A protein surface that mixes greasy side chains with charges and exposed backbone poses a chemical problem: a binder must cover the nonpolar parts while repaying the polar groups for the water it displaces. The site here, on a bacterial UspA domain protein, was such a surface, built from a helix, a loop and a neighboring strand. The binder was a nanobody, numbered sequentially along its chain. All structures and outcomes were computational predictions, and only experiments could confirm them.

Target sequence: MAAKRIVVGVDGSEESKRALRWAARQAQLVGAELELITAWDIPVTFGVPVYADDVDLADAARQVLQETVAEVLGERPAVPVRPTVVQGQPARALVEASKDAELLVVGSRGRGGIVGALLGSTSDYCIRHAKCPIVVLHGDRDA

Starting nanobody: EVQLVESGGGLVQAGGSLRLSCVASGISLSKNFNAWYRQPPGNERDWVATIWSKLPSYADSVKGRFTVSRDNAKNTLYLQMNSLEPEDTATYYCWDFSKDIWGQGTLVTVSS

The two are predicted to dock like this:
């Protein structure tokens, strides 16, 4: 039997960390593995290639994912964890991964979220297009 | 310079065991995702195992037969392969997530 898979979007924001923590607990309860997806993309400027920037952006995305796992899950996660870094739009990567997932988990907003908005563009797109059930975690705010 | 060097491959009869090593230089393997992949002759590279800290995960085809581990003092990733089958014949590669780098590979041949 192939293991059940829960997909989590990670962008380093506090809301994505809450989403990861929730997803890890859920994965443990249902016997699932976690797939963590962080996306990066290239700025487009009149056809100028930016593959030196590609290396830096990809490295930054890998660092964000690795640091998030260390902070949220520590050295002994209760379930297997697999990292995935993709080039492209975050929402599209998450929807693609949802095709084979039991559950997609995202924060309501990510990096650069607009204050006062209920959903960021990534979570809004995922809600409309996910190919599996989706959980959207809202963060609490102190101020 | 960051480098991964695999060793320990060779010819073994079905049912036998091998231990592969991957020594890293220029990068620390601790607190990092590392993995083993394999490329059977004429085929694409397949995932074998991943380790984060002390928690491994395995492809279904190798569960119960292969064990990945890491020795931080030696900066070395290991793959213990038991109950080898001819289908395990491949070049085995070590991979480091943080720098997205690969070793040059070590050949494992399992004869029937």
């Amino acid at each position: 039997m192939a293991a059940k898979r829960i997909v989590v979007g990670v962008d380093g924001s506090e809301e994505s960390k809450r989403a990861l923590r929730w997803a890890a607990r859920q994965a443990q309860l249902v016997g699932a593995e976690l797939e963590l997806i962080t996306a990066w993309d290239i700025p487009v400027t009149f056809g100028v290639p930016v593959y030196a920037d590609d290396v830096d952006l990809a490295d930054a995305a890998r660092q964000v994912l690795q640091e998030t796992v260390a902070e949220v899950l520590g050295e002994r996660p209760a379930v297997p964890v697999r990292p995935t870094v993709v080039q492209g739009q975050p929402a599209r990567a998450l929807v693609e991964a949802s095709k084979d997932a039991e559950l997609l988990v995202v924060g309501s907003r990510g990096r650069g979220g607009i204050v006062g908005a209920l959903l960021g563009s990534t979570s809004d797109y995922c809600i409309r297009h996910a190919k599996c059930p989706i959980v959207v975690l809202h963060g609490d705010r102190d101020a | 310079e960051v480098q991964l060097v695999e060793s320990g491959g060779g010819l073994v009869q079905a049912g036998g065991s091998l231990r592969l090593s991957c020594v890293a230089s220029g990068i620390s393997l601790s607190k990092n995702f590392n993995a083993w992949y394999r490329q059977p002759p004429g085929n694409e590279r397949d995932w074998v195992a991943t380790i984060w800290s002390k928690l491994p995960s395995y492809a279904d085809s190798v569960k119960g037969r292969f064990t990945v581990s890491r020795d931080n003092a030696k900066n070395t990733l290991y793959l213990q392969m038991n109950s080898l089958e001819p289908e395990d014949t491949a070049t085995y590669y070590c991979w480091d997530f943080s720098k997205d780098i690969w070793g040059q590979g070590t050949l494992v041949t399992v004869s029937s």

At the outset, the binder's F33 (CDR1) lay against target V69, V81 and P83, and its framework W47 against target R82. In CDR2, W52, S53 and L55 followed the target loop from G74 to P80. In CDR3, F97 and D100 met the target helix around R62. This design served as the current lead until a variant outranked it.

Trial 1, F33Y+S53T+F97L, ranked lower, and the variant could not be placed reliably on the target. F97 had rested against target R62, L65, Q66, P83 and V85. Leucine offers less surface than that ring, tyrosine brings a hydroxyl to F33's nonpolar surroundings, and threonine adds a branch beside target E75. Any of these could have been responsible.

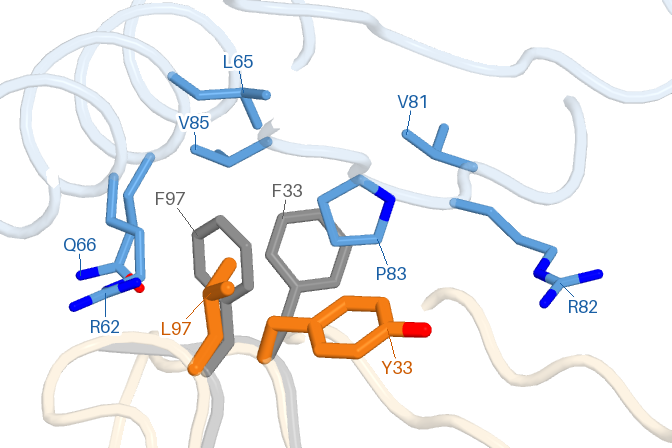
F97L and F33Y overlaid on the earlier pose near target L65, V81, P83 and V85, with old side chains gray, new ones orange and target residues blue. Throughout, dashed lines are the polar contacts of just the one model drawn; the description keeps to bonds found in a majority of the models.

In trial 2, S53Y+S57R+K99N also ranked lower, with no dependable binding geometry. S53 had hydrogen-bonded to the backbone of target E75, whereas S57 only grazed target P80 and R82, and K99 target R62. Crowding at 53 or repulsion between the new arginine and target R82 was plausible, but neither was tested alone.

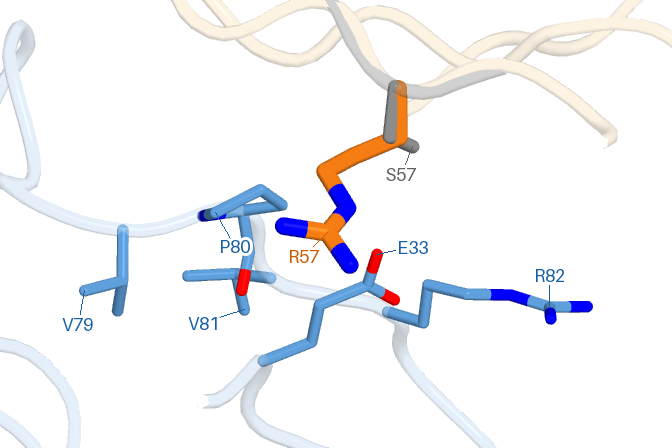
S57R overlaid on the earlier pose, near target E33, P80 and R82.

S53N+L55P+F97Y ranked lower in trial 3, and its placement was uncertain. L55 had covered target P77, V79 and P80. Proline there could have bent CDR2, while the other mutations altered the hydrogen-bonding group at 53 and put a hydroxyl near the target's nonpolar L65 and V85.

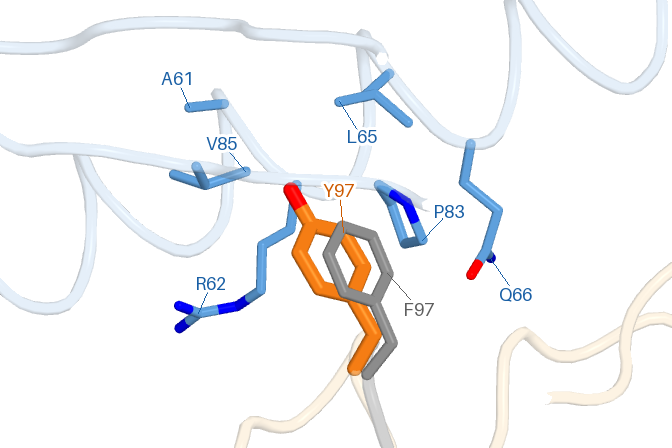
F97Y overlaid on the earlier pose, among target R62, L65, P83 and V85.

Trial 4 made a single mutation, D100Y, and ranked lower. The aspartate had formed a salt bridge with target R62, and the tyrosine variant yielded no trustworthy complex. Lost charge pairing, added bulk or both probably explained the drop.

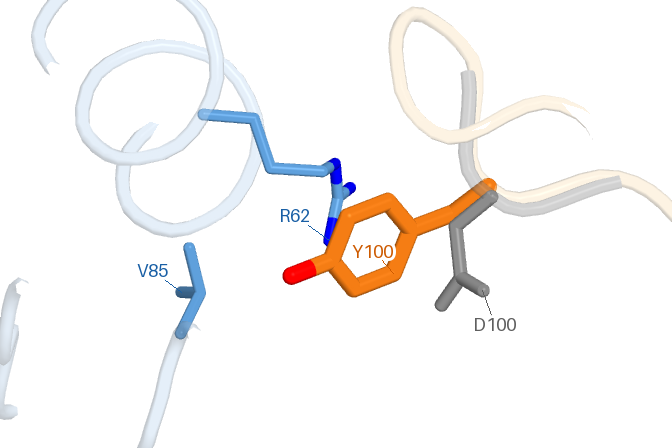
D100Y overlaid on the earlier pose, beside target R62 and V85.

S53R+F97Q, in trial 5, ranked below the current lead and left the pose unresolved. A long cation replaced the small serine at target E75, and a polar amide replaced the ring against target L65, P83 and V85. Glutamine would be expected to cover those residues poorly, though its effect could not be separated from the arginine's.

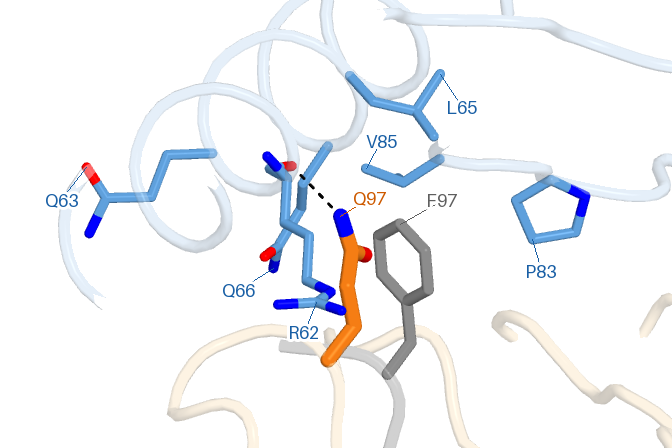
F97Q with target R62, L65, Q66, P83 and V85.

With L55R, trial 6 ranked far higher and became the current lead. Arginine kept leucine's contacts with target P77, V79 and P80 and added a hydrogen bond to the backbone of target A78. It apparently suited this loop because its hydrocarbon stem can lie along prolines while its tip donates to exposed carbonyls. Elsewhere, the binder's N32 and the F33 backbone gained hydrogen bonds to target Q66, S57 settled against target P80, and the F97 backbone lost its bond to target R62.

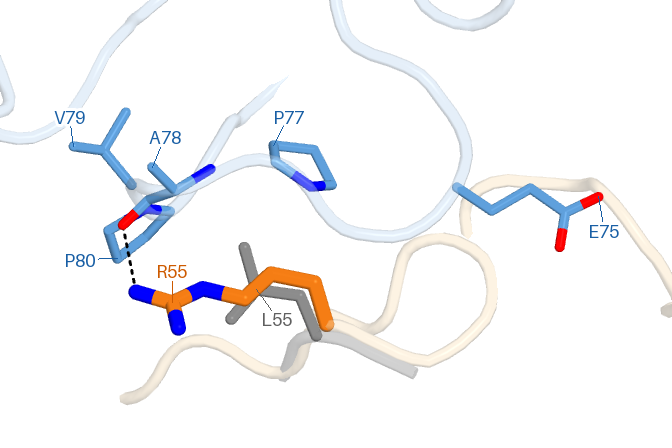
L55R beside target P77, A78, V79 and P80.

Trial 7, W52L+S98Y, ranked far lower, and no credible complex emerged. W52 had spread over target Q66, V69, A70 and P77 and hydrogen-bonded to the G74 backbone. Leucine can match neither its breadth nor its ring NH. S98 had only skimmed target D59, R62 and Q66, but a bulky tyrosine there may have contributed too.

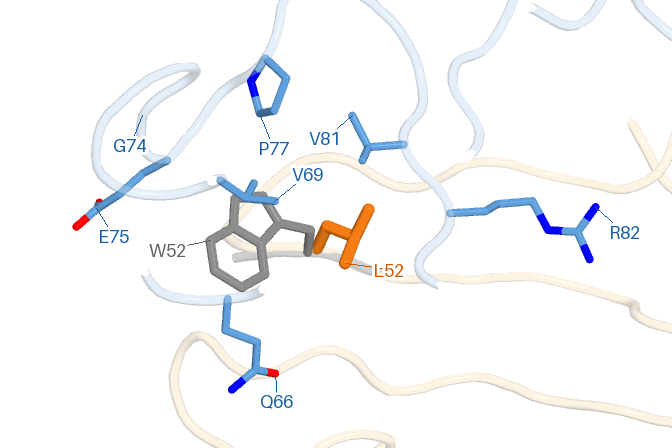
W52L overlaid on the earlier pose, near target Q66, V69, G74 and P77.

F33Q+S53G+S57Y ranked far lower in trial 8, again without a reliable pose. Glutamine removed the ring that had covered target V69, V81 and P83, a likely cost. The variant also deleted the serine side chain touching target E75 and enlarged the residue beside target P80, so the cause remained open.

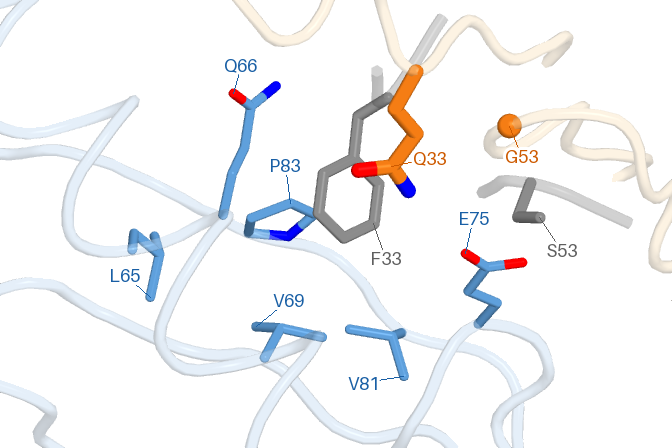
F33Q and S53G with target V69, E75, V81 and P83.

In trial 9, K31R+S57G+S98R ranked higher and took over as the current lead. K31 had hardly reached target Q66, but R31 formed a salt bridge with target E75. R98 went well beyond serine's glancing contacts, pairing with target D59 and hydrogen-bonding to target Q63 and, through its backbone, R62. The new charge pairs may have outweighed several apparent costs: R98 sat near the like charge of target R62, G57 scarcely met target P80, and the binder's N32 and F33 lost their bonds to target Q66.

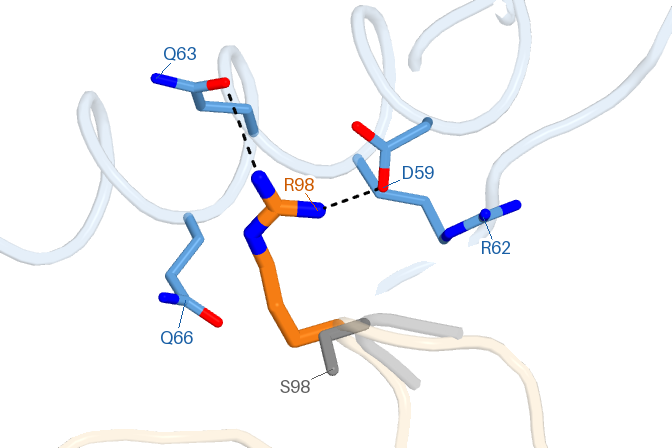
S98R among target D59, R62, Q63 and Q66.

W52Y+S53G ranked lower in trial 10. Tyrosine retained tryptophan's bond to the target G74 backbone and its contacts with V69 and P77, and it touched E75, but it no longer reached Q66 or A70. Glycine gave up serine's bond to target E75. Although R98 gained a bond to target Q66, the binder's K54 lost its backbone pairing with target E75 and its contact with R76, suggesting a looser hold on the loop.

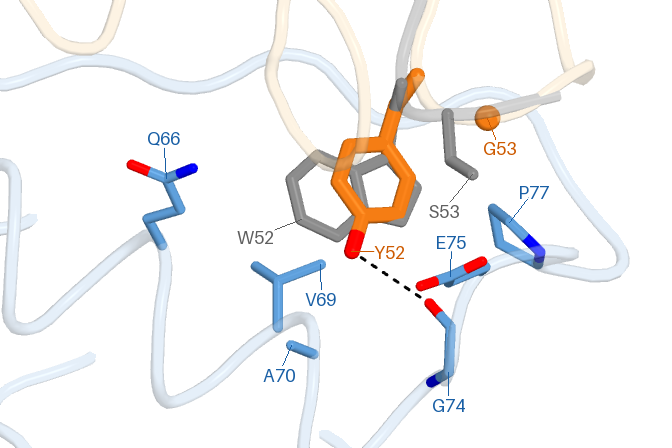
W52Y and S53G with target V69, A70, G74, E75 and P77.

Trial 11 combined N32S+T50E+S53K and ranked far lower, with no convincing placement. N32 had only brushed target Q66, and T50 target V81, R82 and P83. Burying a glutamate there, or fitting lysine where serine had bonded to target E75, might have been costly, but the old contacts did not settle the matter.

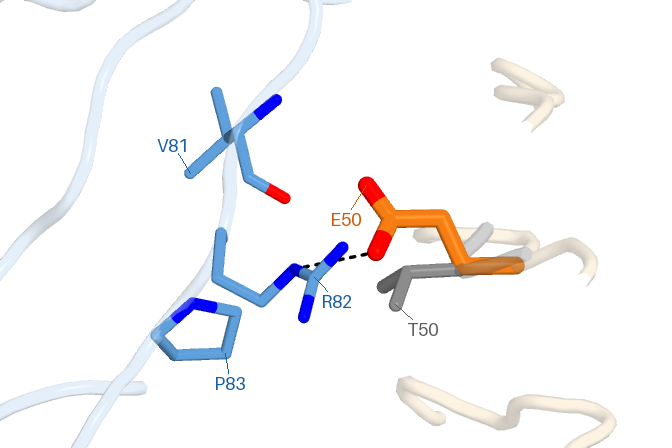
T50E beside target V81, R82 and P83.

S53T+R55P+G57Q, in trial 12, likewise ranked far lower and gave no clear pose. Proline removed the long side chain lying along target P77, V79 and P80 and restricted the CDR2 backbone. The larger residues at 53 and 57, near target E75 and P80, could have added strain.

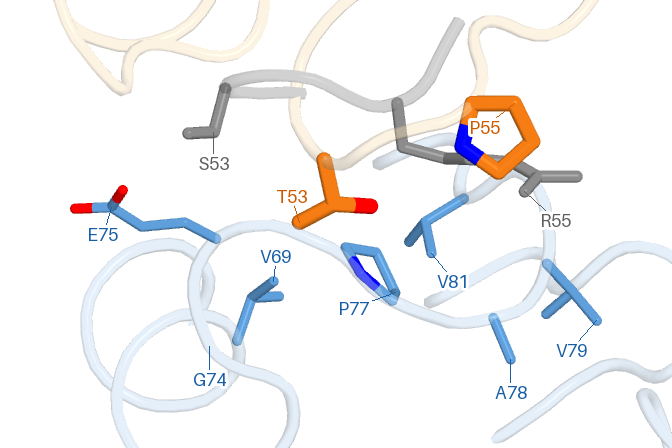
R55P and S53T overlaid on the earlier pose, near target E75, P77, A78 and V79.

Trial 13, S53G+R98Q, ranked higher and was carried forward as the current lead. Glutamine traded arginine's salt bridge for hydrogen bonds to the side chain and backbone of target D59 and to target Q66, while keeping the backbone bond to target R62. A neutral amide can both donate and accept, and it avoids repelling R62, which may explain the gain. The binder's N32 and F33 also recovered their bonds to target Q66. G53 made only faint contact with target E75, and its share in the result was unknown.

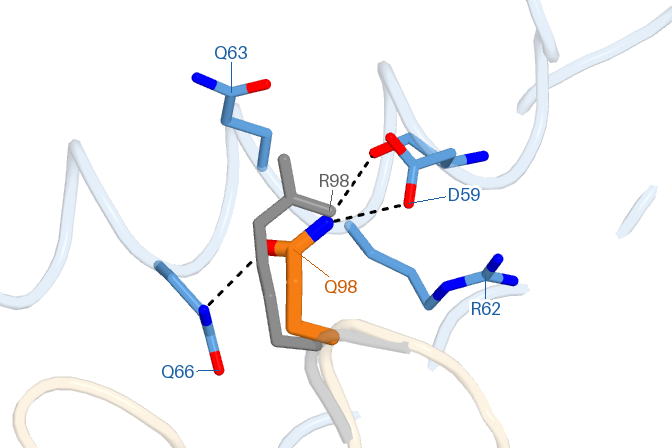
R98Q among target D59, R62, Q63 and Q66.

K54E+Q98R ranked lower in trial 14. E54 kept the backbone pairing with target E75 and turned a like-charge encounter with target R76 into a salt bridge. R98 regained its bridge to target D59, but also its closeness to R62. The binder's N32 and F33 again lost their bonds to target Q66, though the R31 backbone gained one. This pattern supported glutamine at 98 without proving the case, and it showed that adding salt bridges need not improve predicted binding.

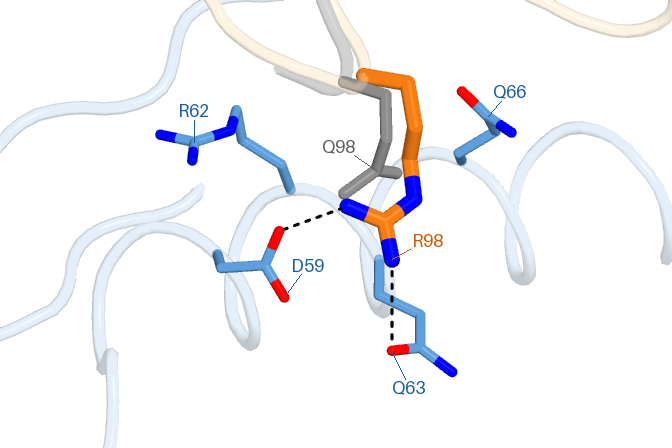
Q98R with target D59, R62, Q63 and Q66.

In trial 15, W52R+F97I+Q98H ranked far lower, and the complex could not be modelled with confidence. The variant replaced the tryptophan over target V69 and P77, the phenylalanine against target L65, P83 and V85, and the amide bonded to target D59 and Q66. Any of these losses could have mattered.

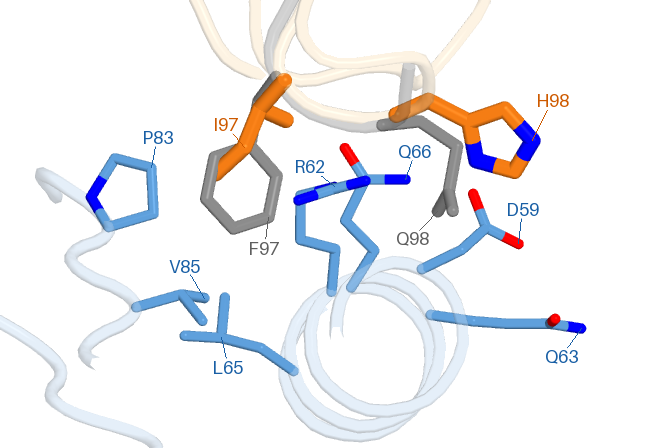
F97I and Q98H overlaid on the earlier pose, near target D59, R62, L65 and V85.

The best design was therefore that of trial 13, carrying K31R+S53G+L55R+S57G+S98Q. It ranked far higher than the start and had a confidently predicted interface.

Final nanobody: EVQLVESGGGLVQAGGSLRLSCVASGISLSRNFNAWYRQPPGNERDWVATIWGKRPGYADSVKGRFTVSRDNAKNTLYLQMNSLEPEDTATYYCWDFQKDIWGQGTLVTVSS

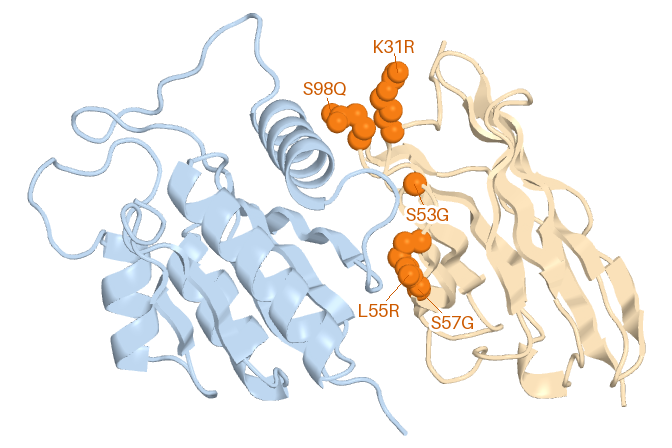
The final complex, with the target pale blue, the binder pale orange and side chains that differ from the start shown as orange spheres.

For this target, the predictions favored an aromatic core with well-matched polar groups around it. The binder's F33 and F97 covered the target's nonpolar L65, V69, V81, P83 and V85, W52 spanned helix and loop, and W47 lay against target R82. Every variant replacing 33, 52 or 97 ranked lower, although each carried other mutations.

Around that core, the clearest preference was arginine at binder position 55, which in the final model lay along the target loop and bonded to the backbone of P77 and A78. The predictions also favored a neutral amide at 98, between target D59 and R62, and aspartate over tyrosine at 100, even though D100 ended up touching R62 without a salt bridge. The binder's N32 and F33 backbone bonded to target Q66, and its framework K63 paired with target E33. R31 was retained with no demonstrated benefit of its own.

On the weaker evidence of combined mutations, the predictions favored keeping binder positions 53 and 57 small, and avoiding proline at 55, a positive charge facing target R62, and any loss of aromatic surface from the core.